Scientist: A histidine sits in a loop at this site, with a phenylalanine right beside it. The target is a 3-hydroxyacyl-ACP dehydratase from Flavihumibacter: MLINDFCTVQNLDNQPGSIKAALHWNSHHAIFEGHFPGQPVVPGVCMLQITKELMELCLARKIALRESGQMKFLQFIDPRITPDVDILISFSQEENGLYTTSATLQKEKVIFFRFTGVFSALQTDEGEI

The starting design is a 91-residue minibinder: GEEERERRLVRLIAQYLPVLFVIKGVDPSEDREELRREAIRLAREQVEEVEDEDLEGQEAEEFDLFSDEHRDEVLRVIEYVLRILAEALAQ

In silico complex, binder last:
Amino acid sequence: MLINDFCTVQNLDNQPGSIKAALHWNSHHAIFEGHFPGQPVVPGVCMLQITKELMELCLARKIALRESGQMKFLQFIDPRITPDVDILISFSQEENGLYTTSATLQKEKVIFFRFTGVFSALQTDEGEI
Amino acid sequence: GEEERERRLVRLIAQYLPVLFVIKGVDPSEDREELRREAIRLAREQVEEVEDEDLEGQEAEEFDLFSDEHRDEVLRVIEYVLRILAEALAQ
């Protein structure tokens, strides 16, 4: 998991269809040695993975990304300049096992990342050993 | 200027391309031209939202924004990031 390795989660507010938290980056993480040498930037793929992990923790079930709609990297996050960001996740349509999802990483008035997509719940596979 | 815009574009491509590999379930060791073109398209859209119409000219959609050095650098960064991510997910 990237949570508790790449970042920590603080001030978690988990409500029906709404997850809000603060992320604190591990600015010494090995990823930043290569992304990018001399100027660390939080990878977009890590933002997507953290969104998924936080939803899984709050839903207490595994999910998979089925569709990606909008994905915007509006400003780069240097973890040494912006050590904390807020994550806001909204989702709906739990009954059919699909979660229509919107996620944003932001700090005050600055938006760094916007994502829309659809996750599906994964059933426990009793045949998987 | 133009150099700053190009540098931002290269880094945006480096942000989009690993995500496309993950979403499509494609091994990053495969050189998928279609994913590179899509990453370039998405990155150009972000830059162009500020400067609209730059792509309406006779500008080629080829990799003239990428030198061979920039392309190789981006590919190395992508493989590095995806490898470290896979190690973190295995824990």

How does it meet that histidine?

Colleague: Binder Gln15, on helix 1, hydrogen-bonds to it, the target's His35. Helix 3 lies against the same loop, while helix 2 reaches target Lys72. Every structure and outcome here is computed, so each verdict reflects a modelled interface rather than an experiment.

Scientist: What does R11V+A14V+V19Y do on helix 1?

Colleague: Predicted affinity falls. Val11 still touches target Phe36 and Phe76 but lacks the arginine's hydrogen bond to Gln39, and Val14 stays on Phe36. Tyr19 trades target Val45 for Leu48 and a hydrogen bond to Ser68. No swap can be blamed individually, and the start remains the working design.

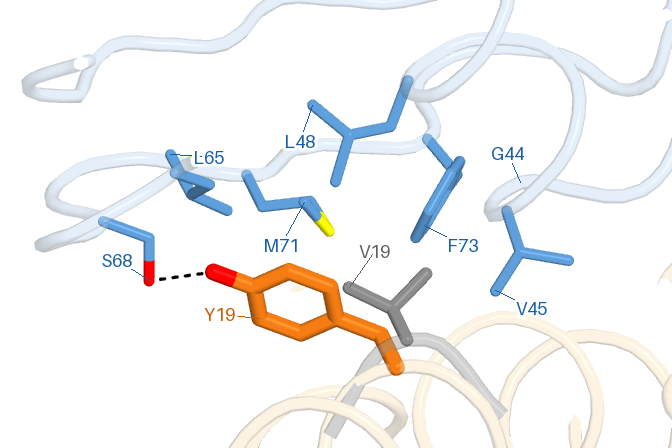
V19Y near target Val45, Leu48, Ser68 and Met71, with the old side chain gray, the new one orange and target residues blue. Here and below, any dashes link polar atoms that lie close in one sampled model; a bond that most other predictions lack is treated as absent in the text.

Scientist: And Y16W+V81Q+I84L?

Colleague: The calculation strongly disfavors it and cannot place the binder reliably. In the working design, Tyr16 rests on target Met71 and Phe73, Val81 on His35 and Pro43, and Ile84 on Ile31. Extra bulk or a polar amide may disturb that fit, though there are no new contacts to confirm it.

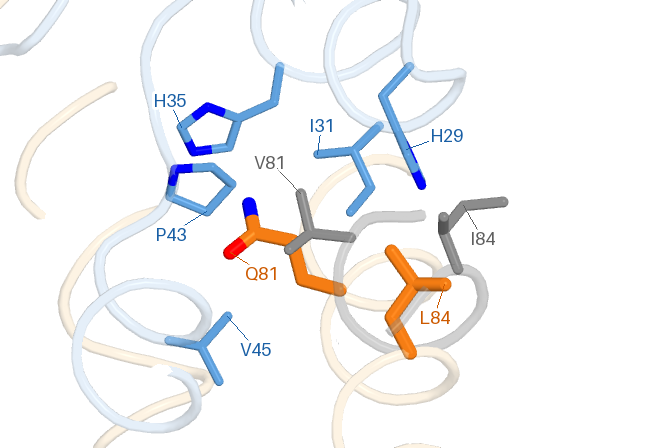
V81Q+I84L with target Ile31, His35 and Pro43.

Scientist: How does R8N+V77T+L89F fare?

Colleague: The modelled interface deteriorates. Asn8 only grazes target Phe76, as the arginine does, and Phe89 adds target Leu2 to its Gln49 contact. Thr77 keeps valine's partners, target His35 and Phe36. Its hydroxyl might be unwelcome against those rings, but the contacts offer no clear explanation.

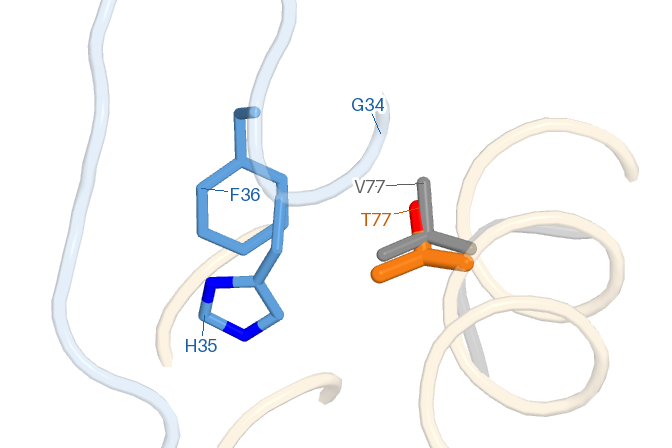
V77T beside target Gly34, His35 and Phe36.

Scientist: What about Q46D, on helix 2?

Colleague: Predicted affinity rises, making this mutant the working design. Asp46 keeps glutamine's hydrogen bond to the target's Phe73 backbone and adds a salt bridge to Lys72. Binder Arg8 and Glu49 also gain contacts with target Leu74, so the charge pairing may be only part of the reason.

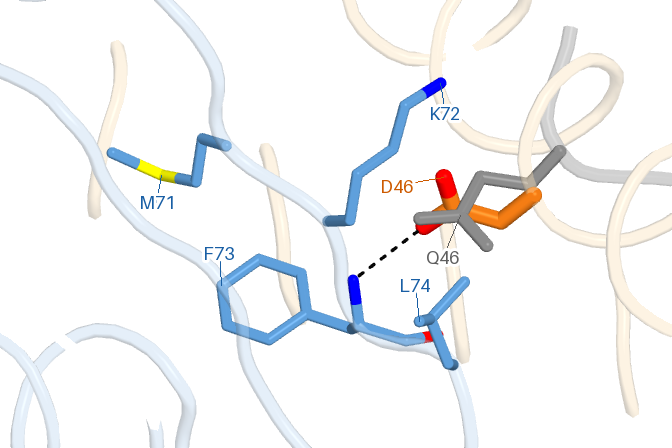
Q46D with target Lys72, Phe73 and Leu74.

Scientist: Suppose we add V50S+A88E+L89E.

Colleague: That is disfavored by the calculation, and the binder shifts. Ser50 lets go of target Leu74, and Glu89 of Gln49. Glu88 gives up alanine's backbone hydrogen bond to target Met1 and pairs with Lys52, but also lies near Glu53 and Glu56. Repulsion and lost packing plausibly outweigh the new salt bridge.

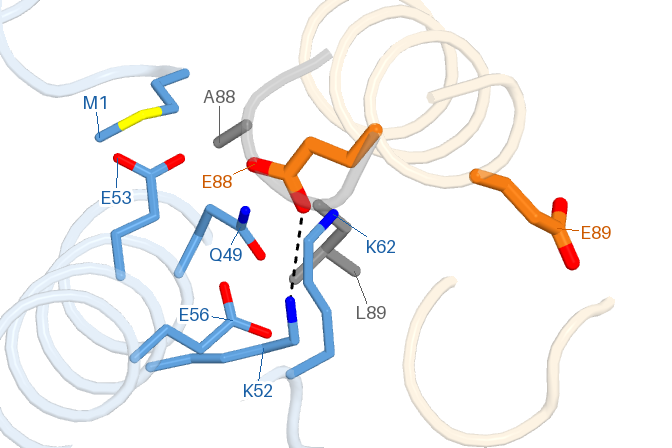
A88E+L89E near target Met1, Gln49, Lys52, Glu53 and Glu56, with the old binder laid onto the new pose.

Scientist: What happens with R11I?

Colleague: The modelled interface improves, and the swap is carried forward. Ile11 sits against target Phe36, Val41 and Phe76, a greasy cluster that seems to suit a branched hydrocarbon. Arg11's hydrogen bond to target Gln39 disappears, but binder Arg7 supplies one instead. The earlier valine, which came with other swaps, does not reach Val41.

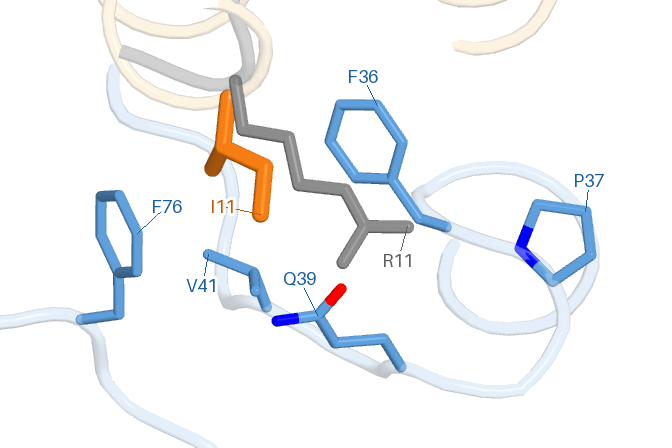
R11I among target Phe36, Gln39, Val41 and Phe76.

Scientist: Then Q15Y+Y80M+I84S?

Colleague: Predicted affinity falls sharply, with no dependable binding arrangement. Besides His35, binder Gln15 normally hydrogen-bonds to the target backbone at Val42 and Gly44, a pattern tyrosine is unlikely to reproduce. Met80 has no hydroxyl for the target's Ala30 backbone, and Ser84 offers little to cover Ile31. Any of these could contribute.

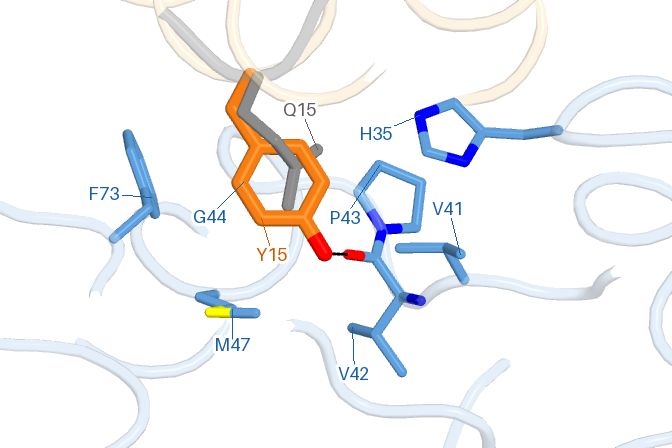
Q15Y with target His35, Val42, Pro43 and Gly44.

Scientist: Where does A14Y+I23L+D46I land?

Colleague: It is heavily disfavored by the calculation. Tyr14 finds no partner beyond target Phe36, and binder Ile11 loses target Val41. Leu23 keeps target Leu65 but drops Ser68, while Ile46 leaves Lys72 altogether. Crowding at position 14 and a missing polar group at 46 are both possible causes.

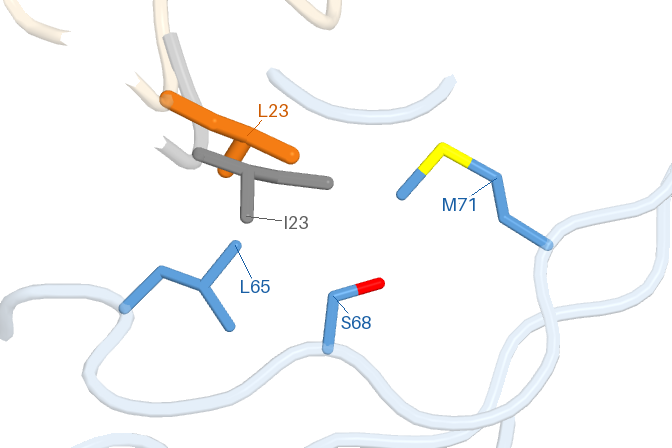
I23L near target Leu65, Ser68 and Met71.

Scientist: And D46E+L89F+Q91N?

Colleague: Here the modelled interface deteriorates. The longer Glu46 hydrogen-bonds to the target backbone at Phe73 and Leu74 but forms no salt bridge with Lys72. Phe89 merely brushes target Gln49, Asn91 loses a faint touch on Met1, and binder Ala88's backbone bond to Met1 goes. The loosened end of the binder may be the cost.

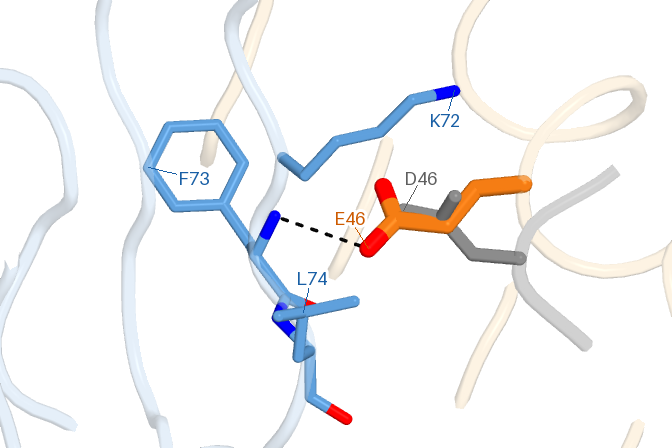
D46E beside target Lys72, Phe73 and Leu74.

Scientist: What if D46Q alone restores the glutamine?

Colleague: Predicted affinity is essentially unchanged, so the working design keeps Asp46. Gln46 still lies against target Lys72, without the salt bridge. That bridge therefore seems dispensable, at least with Ile11 present.

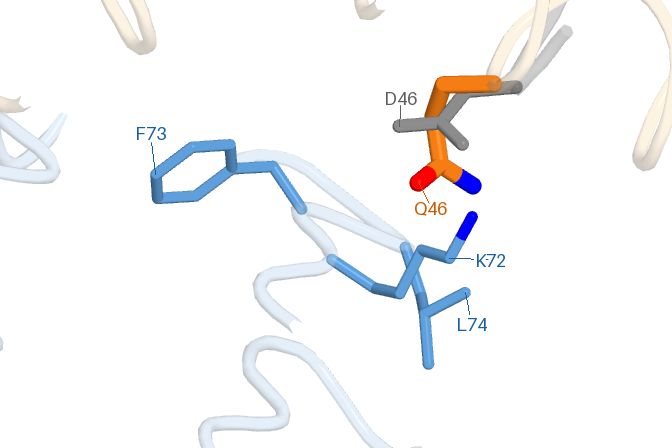
D46Q with target Lys72, Phe73 and Leu74.

Scientist: How about R7A+R8H+I84V?

Colleague: The modelled interface deteriorates badly. Ala7 cannot make arginine's hydrogen bond to target Gln39, while His8 stays on Phe76. The shorter Val84 holds target Ile31 but loses Ala30. These modest losses do not fully explain so large a drop.

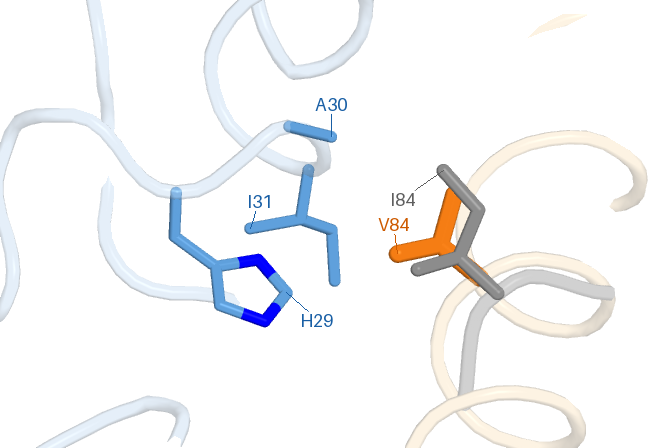
I84V near target His29, Ala30 and Ile31.

Scientist: What comes of I11D+Q15I+Y80T?

Colleague: Predicted affinity falls. Asp11 brings a charge between target Phe36 and Phe76 and loses Val41. Ile15 touches the surrounding rings but makes none of glutamine's hydrogen bonds. Thr80 hardly reaches target Gly34, whereas tyrosine also covers Ala30 and Ile31. Each looks like a poorer match, though their effects cannot be separated.

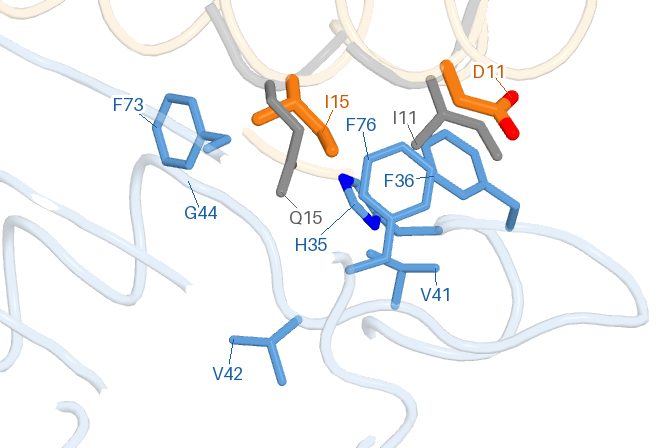
Q15I+I11D with target His35, Phe36, Val41, Val42, Gly44 and Phe76.

Scientist: And D46Q+Y80H+A88I?

Colleague: The calculation favors this mutant, which becomes the working design. Tyr80 hydrogen-bonds to the target backbone at Ala30, but His80 does so at Ile31 and Gly34 as well. Ile88 replaces alanine's backbone bond with packing against target Met1, Leu2 and Asp5. Gln46 gives up the Lys72 salt bridge and bonds to the target's Phe73 backbone. Since D46Q alone is neutral, the gain probably comes from helix 3, through either swap or both.

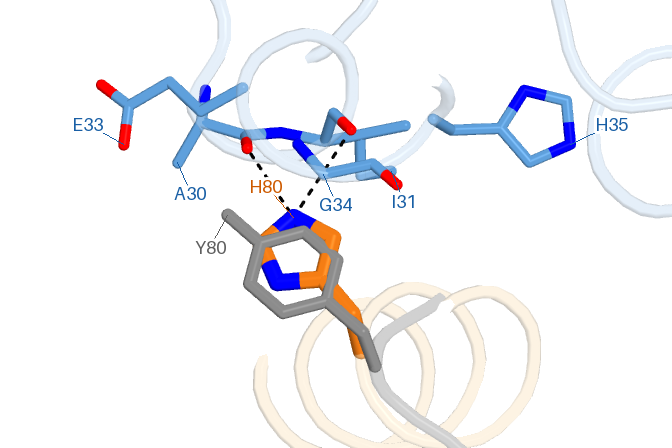
Y80H beside target Ala30, Ile31 and Gly34.

Scientist: Does V77A change anything?

Colleague: The modelled interface holds about level, and Val77 stays. Alanine keeps target Phe36 and loses His35, suggesting that this particular contact with the histidine adds little.

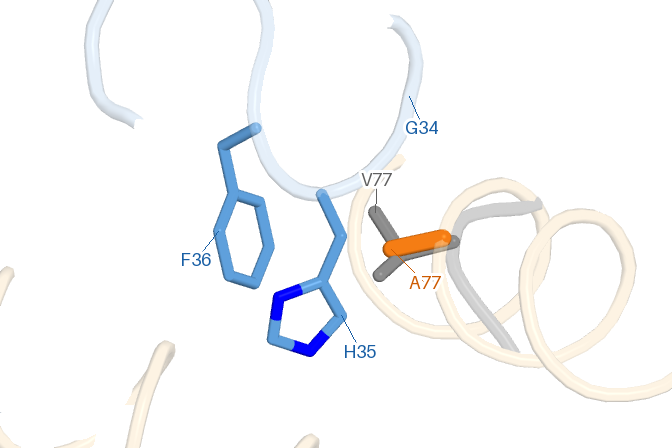
V77A with target Gly34, His35 and Phe36.

Scientist: What about E73A, one turn earlier on that helix?

Colleague: The swap is disfavored by the calculation. Binder Glu73 lies against target Phe36, and alanine makes no lasting contact. Glutamate has no salt bridge to the target here, so its length may be what counts, letting it cover part of the ring.

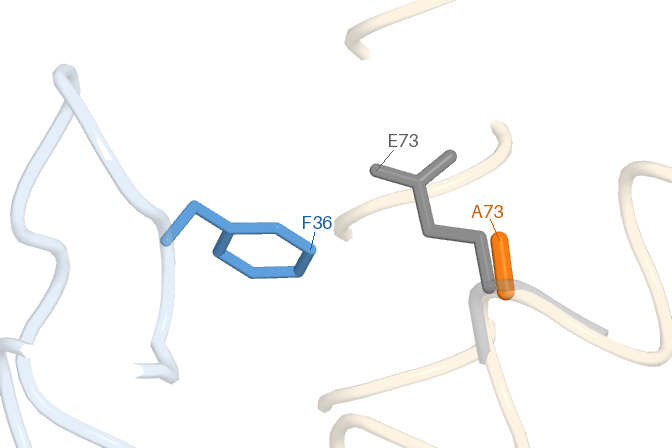
E73A next to target Phe36.

Scientist: And A14H, on helix 1?

Colleague: Predicted affinity falls. His14 touches target Phe36, just as alanine does, but binder Glu73 loses its contact with that ring. The larger side chain may crowd it out.

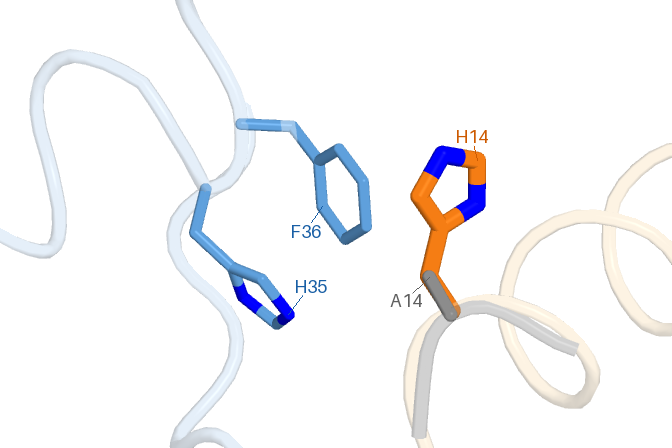
A14H near target His35 and Phe36.

Scientist: Which design comes out best overall?

Colleague: The one carrying R11I+Y80H+A88I, with position 46 back at its original glutamine. Its modelled interface is confident and greatly improved over the start. Its sequence is: GEEERERRLVILIAQYLPVLFVIKGVDPSEDREELRREAIRLAREQVEEVEDEDLEGQEAEEFDLFSDEHRDEVLRVIEHVLRILAEILAQ

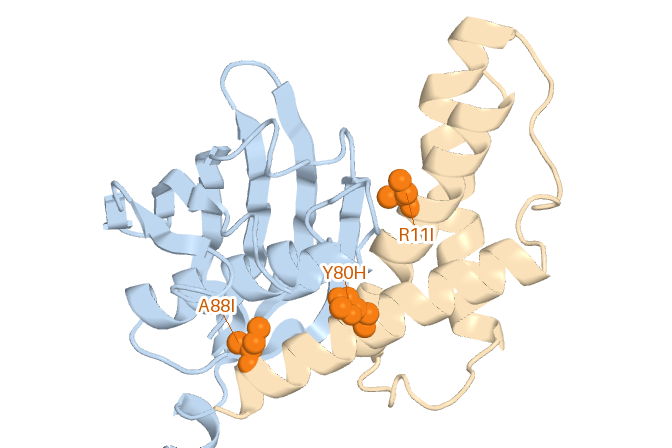
The whole final complex, with the target pale blue, the binder pale orange and side chains that differ from the start as orange spheres.

Scientist: So what does this target want from a binder?

Colleague: The predictions favor close packing around target Phe36: isoleucine at binder position 11, a small alanine at 14 and a glutamate that reaches the ring from 73. They also favor polar groups facing exposed target backbone, with Gln15 at Val42 and Gly44, and His80 at Ala30, Ile31 and Gly34. Binder Tyr16, Val19, Val81, Ile84 and Ile88 supply further hydrophobic cover, and Arg7 reaches target Gln39. The evidence for Gln15, His80 and this supporting group comes only from combined swaps. Binder position 46 accepts aspartate or glutamine beside target Lys72, and 77 accepts valine or alanine.

The calculation disfavors enlarging binder position 14 or trimming 73. Less certainly, it argues against a charge at 11, losing the amide at 15, and acidic side chains at the end of helix 3, near target Glu53 and Glu56.